Engineer: The target is a carrier domain-containing protein from Streptomyces.

Target sequence: MTGSSTPQPLLDPAGAATLSAVTDRVHDAITRRLGQQPLTPDTELAALGIDSLLLLRILGDLAVDPTQEIDPYRLADVVTVADLVAFVASWN

Starting binder: SEDLREAINFAYYIFKYLKKNAKTEKQRQAAEDARERLKNKVAATDSVKETAEFTISLIDILMKAFGDSAKIIKILNFGKGAFEALL

Analyst: Every structure and outcome here is a prediction, not an experimental measurement.

Engineer: How is recognition affected by giving the binder serine in place of Asp3, aspartate in place of Glu6, phenylalanine in place of Tyr17 and lysine in place of Phe78?

Analyst: Predicted recognition suffers badly, and no reliable complex emerges. Phe78, on binder helix 4, rests against target Ser52, Leu55 and Leu75. Lysine probably suits that greasy patch poorly, though any of the four mutations could contribute.

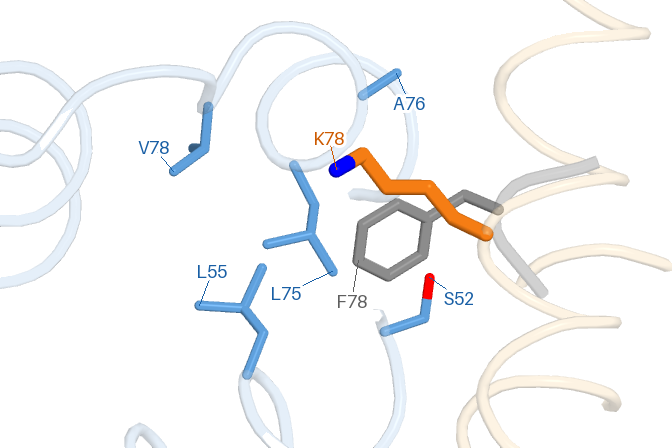
Lysine (orange) in place of Phe78 (gray), with target Ser52, Leu55 and Leu75 (blue). The close-ups each come from a single predicted structure, whose polar contacts are dashed; the discussion ignores those that don't recur across predictions.

Engineer: Do isoleucine in place of Tyr17 and glutamate in place of Lys71 leave binding intact?

Analyst: No, predicted binding is severely impaired, with no dependable pose. Both original residues touch target Tyr73, and Lys71 forms a salt bridge with target Asp77, which glutamate may repel.

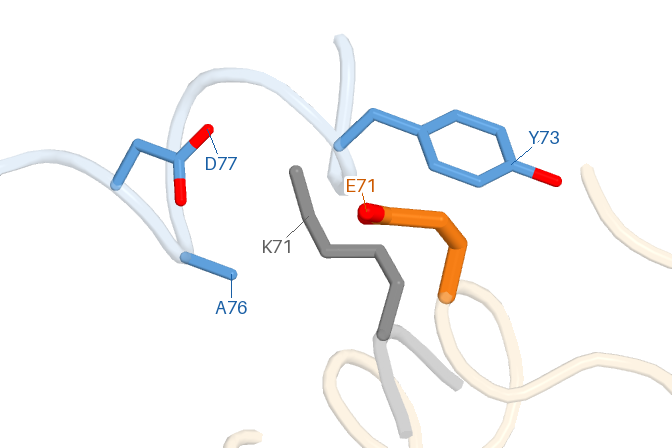
Glutamate in place of Lys71, with target Tyr73 and Asp77.

Engineer: Is the candidate with glutamine in place of Phe10 tighter or looser?

Analyst: Tighter, as modelled, so it becomes the parent for further mutations. This helix 1 position keeps target Leu56 and Ile70, gives up Pro72 and Leu75, and gains a hydrogen bond to Ile70's backbone. A slimmer, polar side chain may fit better beside exposed backbone.

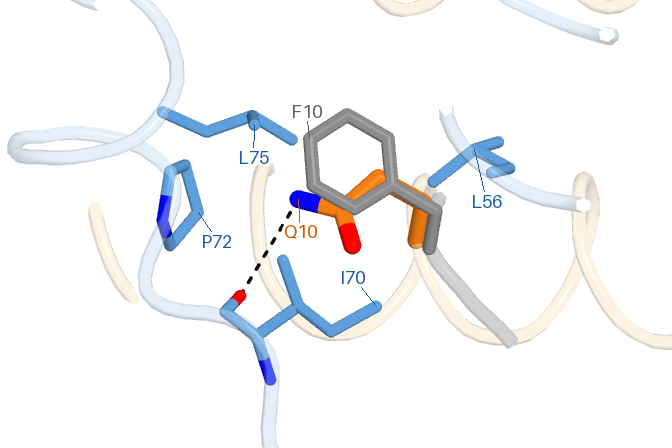
Glutamine in place of Phe10, with target Leu56, Ile70, Pro72 and Leu75.

Engineer: What happens to recognition with leucine in place of Lys74 and tryptophan in place of Gly81?

Analyst: Predicted recognition drops sharply, leaving the pose uncertain. Leucine cannot reproduce Lys74's salt bridge to target Asp77, and tryptophan may crowd target Ser52, which glycine only grazes.

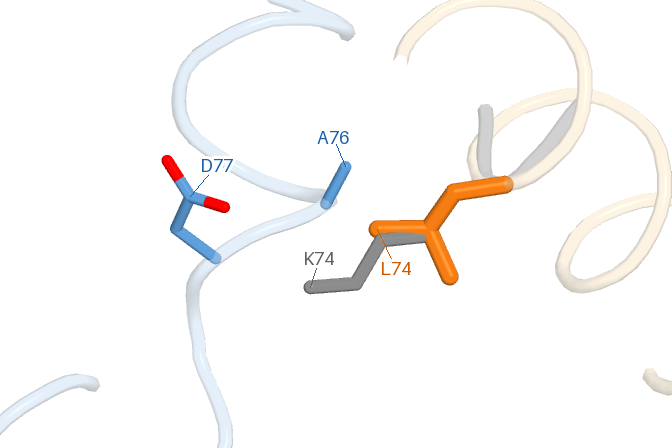
Leucine in place of Lys74, overlaid on the parent's pose, with target Ala76 and Asp77.

Engineer: Does threonine in place of Ala82 preserve binding?

Analyst: No, it greatly impairs predicted binding. This helix 4 position shifts from target Ser52 and Leu53 to Leu53 and Leu56, while binder Gln10 loses its hydrogen bond. The branched side chain may be too bulky for such close packing.

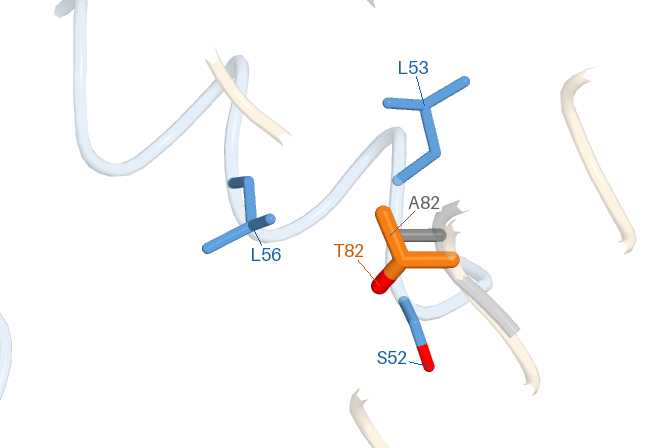
Threonine in place of Ala82, with target Ser52, Leu53 and Leu56.

Engineer: Is binding tighter or looser with tyrosine in place of Phe78 and asparagine in place of Ala85?

Analyst: Much looser in the prediction, with no trustworthy arrangement. Phe78 contacts target Leu55, Leu56 and Leu75, and Ala85 contacts target Leu53. Polar groups are probably unwelcome against these leucines.

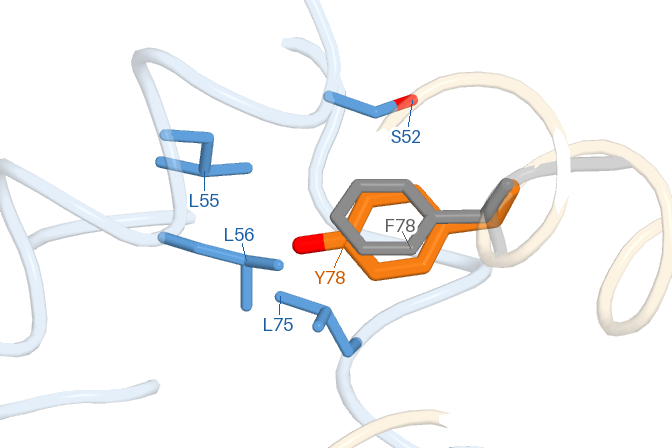
Tyrosine in place of Phe78, overlaid on the parent's pose, with target Leu55, Leu56 and Leu75.

Engineer: How do leucine in place of Tyr13 and valine in place of Tyr17 affect recognition?

Analyst: Predicted recognition improves, and both carry forward. On helix 1, Leu13 keeps target Glu69 and Pro72, while Val17 reaches target Pro72 as well as Tyr73. Compact hydrophobic groups may nestle better around the proline, even though binder Lys16 loses its salt bridge to target Glu69.

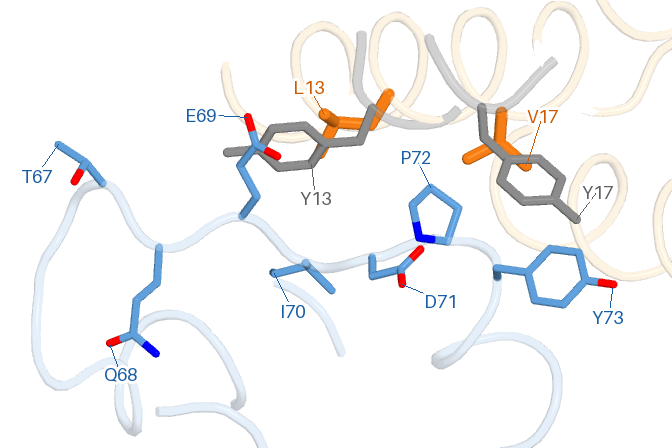
Leucine and valine in place of Tyr13 and Tyr17, with target Glu69, Pro72 and Tyr73.

Engineer: Do glutamine in place of Glu6 and alanine in place of Ile75 leave binding intact?

Analyst: No, modelled binding is far weaker. Ile75 lies against target Pro72 and Tyr73, whereas alanine hardly reaches the surface. That loss, with hydrogen bonds lost from binder Lys71 and Lys74, probably outweighs Gln6's new bond to the backbone of target Leu56.

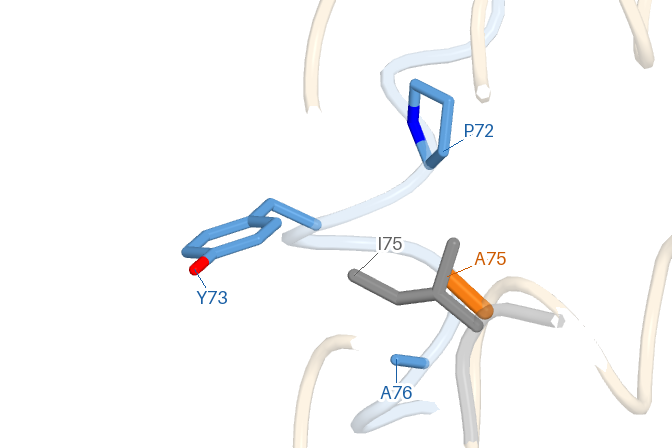
Alanine in place of Ile75, with target Pro72, Tyr73 and Ala76.

Engineer: Does phenylalanine in place of Tyr12 tighten or loosen binding?

Analyst: Neither; predicted affinity roughly matches the parent, which stays. Neither ring makes lasting contact with the target, so the hydroxyl seems dispensable.

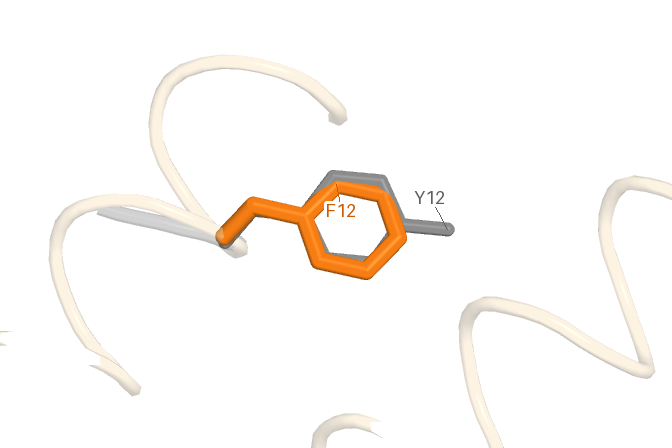
Phenylalanine in place of Tyr12, with no target residue close enough to draw.

Engineer: What about recognition with leucine, arginine, lysine and alanine in place of Ile14, Val17, Ile75 and Asn77, respectively?

Analyst: Predicted recognition suffers heavily, and no pose is convincing. The first three positions surround target Pro72. Burying two charges there is probably costly, although no single mutation is isolated.

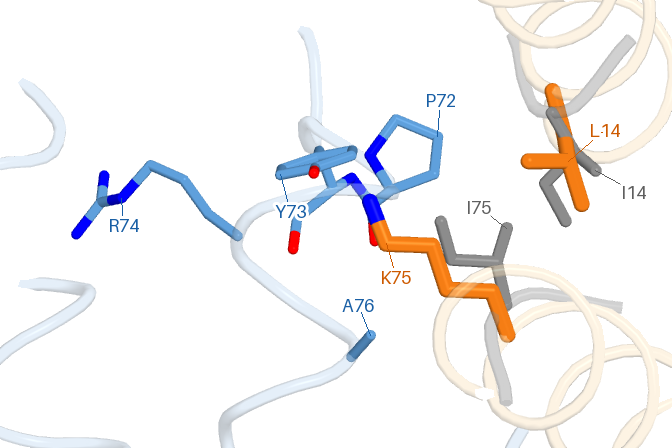
Lysine and leucine in place of Ile75 and Ile14, overlaid on the parent's pose, with target Pro72 and Tyr73.

Engineer: Does binding hold with serine in place of Asp3 and valine in place of Leu86?

Analyst: No, it is predicted to weaken. Asp3's salt bridge to target Arg57 becomes a hydrogen bond, and the shorter valine only brushes target Leu53. Binder Glu6 takes over the salt bridge, perhaps softening the loss.

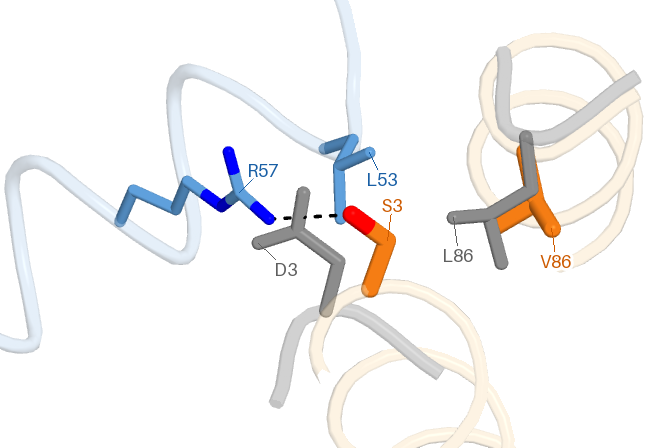
Serine and valine in place of Asp3 and Leu86, with target Leu53 and Arg57.

Engineer: Is the candidate with leucine, phenylalanine, tyrosine and valine in place of Glu6, Tyr12, Val17 and Phe78 tighter or looser?

Analyst: Tighter by prediction, making it the new parent. Leu6 settles against target Leu56 and Arg57, where glutamate made little contact. Val78 touches less than phenylalanine but retains target Leu75 and its own backbone's hydrogen bond to target Ser52, while Tyr17 keeps target Tyr73. Leu6's added packing may help, but the credit cannot be divided.

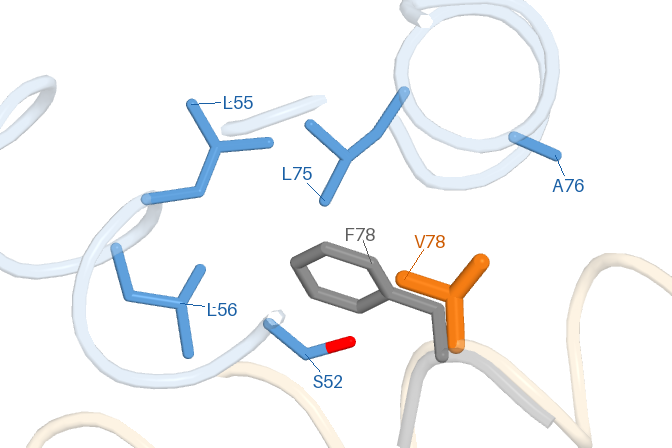
Valine in place of Phe78, with target Ser52, Leu55, Leu56 and Leu75.

Engineer: How does recognition respond to glutamate, phenylalanine, tyrosine and phenylalanine in place of Leu6, Gln10, Leu13 and Val78?

Analyst: It falls steeply in the prediction. Position 6 loses its packing against target Leu56 and Arg57. The rings at 10 and 78 touch more target residues, so extra contact evidently need not mean a better fit.

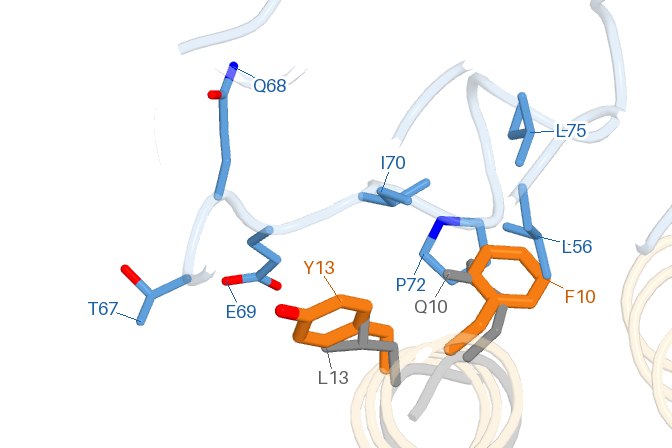
Phenylalanine and tyrosine in place of Gln10 and Leu13, with target Leu56, Glu69, Ile70 and Pro72.

Engineer: Do lysine in place of Asp3 and isoleucine in place of Leu86 leave binding intact?

Analyst: No, predicted binding deteriorates greatly, with no settled pose. Lysine probably repels Asp3's partner, target Arg57, and isoleucine's branching may disturb packing against target Leu53.

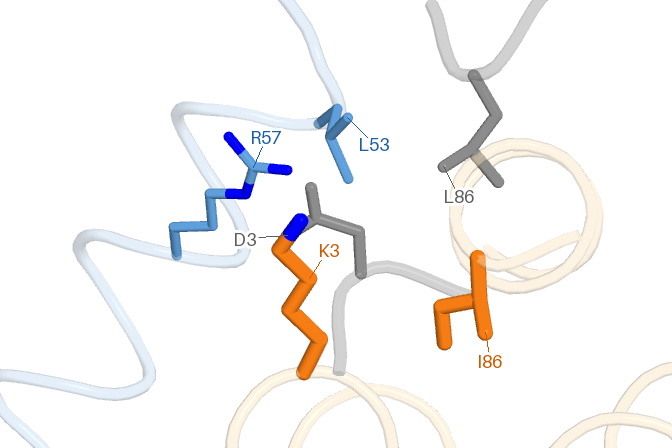
Lysine and isoleucine in place of Asp3 and Leu86, with target Leu53 and Arg57.

Engineer: Is binding tighter or looser with arginine in place of Gln10 and methionine in place of Leu86?

Analyst: Far looser, as computed, and the binder cannot be placed reliably. Arginine may be too long for Gln10's space beside target Leu56 and Ile70, though methionine could also upset the contact with target Leu53.

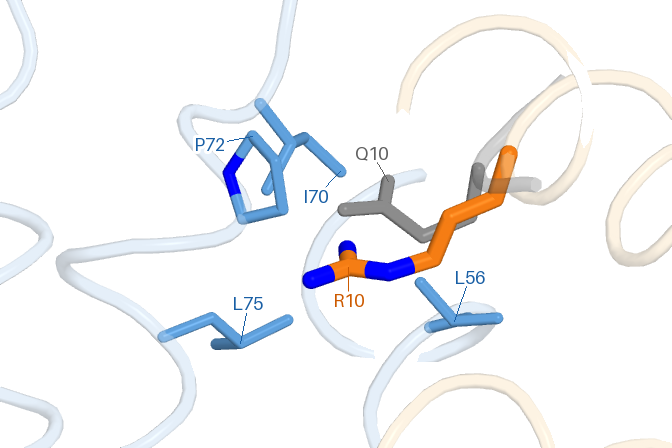
Arginine in place of Gln10, with target Leu56, Ile70, Pro72 and Leu75.

Engineer: How is recognition affected by tyrosines in place of Gln10 and Lys74, threonine in place of Ala82 and leucine in place of Ala85?

Analyst: Predicted recognition suffers greatly. The hydrogen bond to target Ile70 and Lys74's salt bridge disappear, and binder Val78 loses target Ser52 and Leu75. Thr82, harmful alone in an earlier parent, may contribute again.

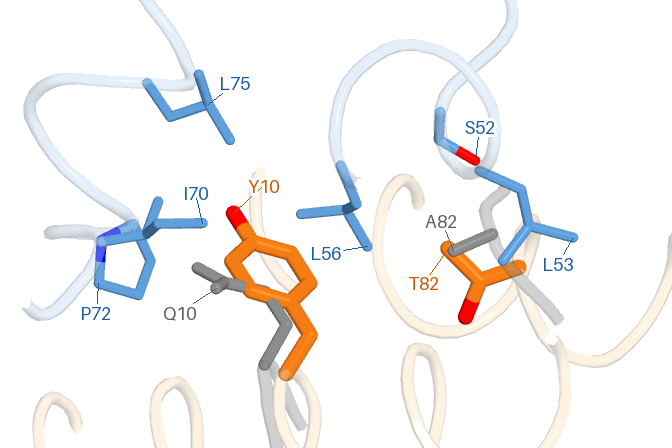
Tyrosine and threonine in place of Gln10 and Ala82, with target Ser52, Leu53, Leu56 and Ile70.

Engineer: Does glutamate in place of Gln10 leave binding intact?

Analyst: Yes, predicted binding is essentially untouched, and the parent stays. Glutamate loses the hydrogen bond but packs against target Leu56, Ile70 and Leu75. Size and shape may therefore matter more here than that bond.

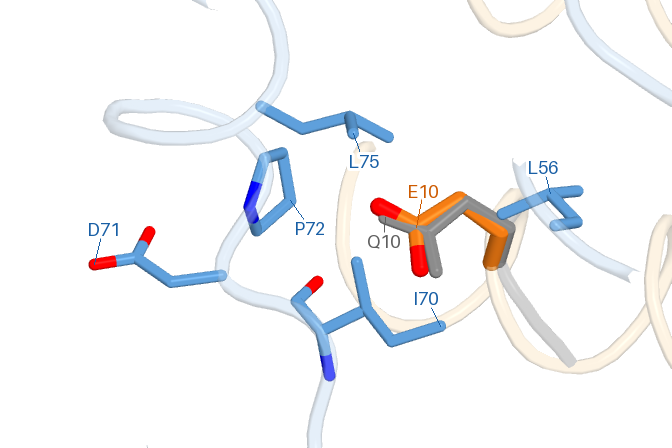
Glutamate in place of Gln10, with target Leu56, Ile70 and Leu75.

Engineer: Is the candidate with glutamines in place of Leu6 and Lys16, lysine in place of Ala7 and asparagine in place of Ile75 tighter or looser?

Analyst: Much looser in the model, and posed differently. Position 75 leaves target Pro72 and Tyr73 for Leu53 and Arg57, while position 6 moves to target Asp61. Losing two hydrophobic anchors probably lets the binder slip.

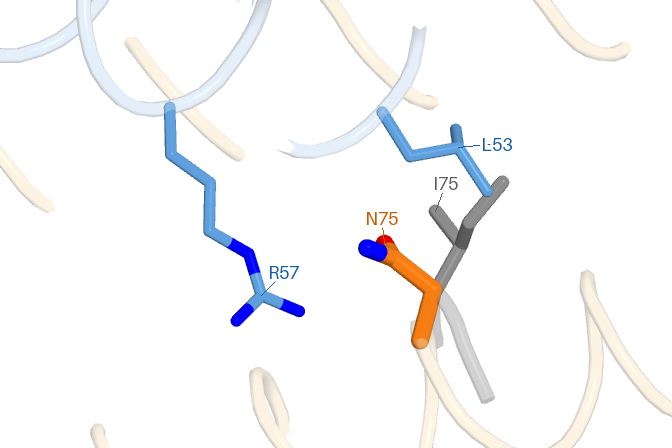
Asparagine in place of Ile75, with the parent overlaid on the new pose, beside target Leu53 and Arg57.

Engineer: What do tryptophan in place of Asp3 and phenylalanine in place of Leu13 do to recognition?

Analyst: Predicted recognition is far poorer, with no credible complex. Tryptophan cannot form the salt bridge to target Arg57, and phenylalanine may fit awkwardly where leucine meets target Glu69, Ile70 and Pro72.

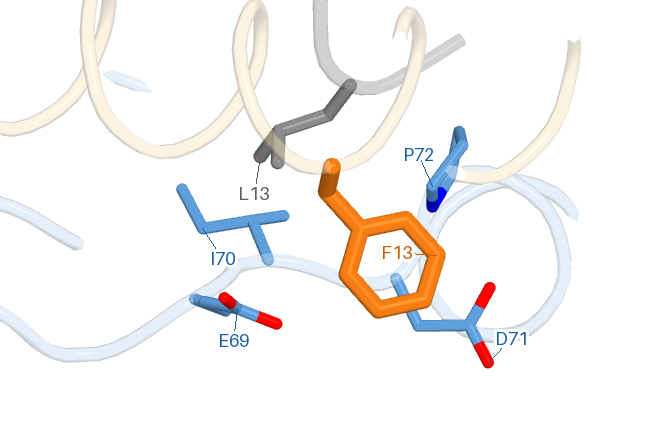
Phenylalanine in place of Leu13, with target Glu69, Ile70 and Pro72.

Engineer: Which design comes out best overall?

Analyst: The one with leucine in place of Glu6, glutamine in place of Phe10, phenylalanine in place of Tyr12, leucine in place of Tyr13 and valine in place of Phe78. It is predicted to bind far better than the start, with a confidently modelled interface.

Final binder: SEDLRLAINQAFLIFKYLKKNAKTEKQRQAAEDARERLKNKVAATDSVKETAEFTISLIDILMKAFGDSAKIIKILNVGKGAFEALL

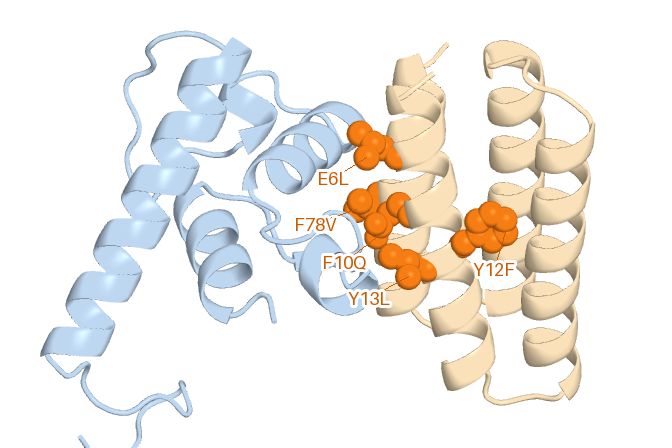
The final complex, with the target pale blue, the binder pale orange and side chains that differ from the start as orange spheres.

Engineer: What does this target want from a binder?

Analyst: The predictions favor a mostly hydrophobic face on helices 1 and 4. Binder Leu13, Ile14, Tyr17 and Ile75 cover the target's Pro72 and Tyr73 patch. Binder Leu6 and Val78 meet target Leu56 and Leu75, respectively, while small Ala82 and Ala85 join Leu86 around target Leu53. Binder position 10 does best with medium-sized, polar glutamine or glutamate. Complementary charges complete the interface: binder Asp3 with target Arg57, and binder Lys71 and Lys74 with target Asp77.

The predictions argue most directly against threonine at 82. They also disfavor bulky residues at 10, small or polar ones at 75, charged or polar ones at 78, and removing or reversing those paired charges, though most of that evidence comes from combined mutations.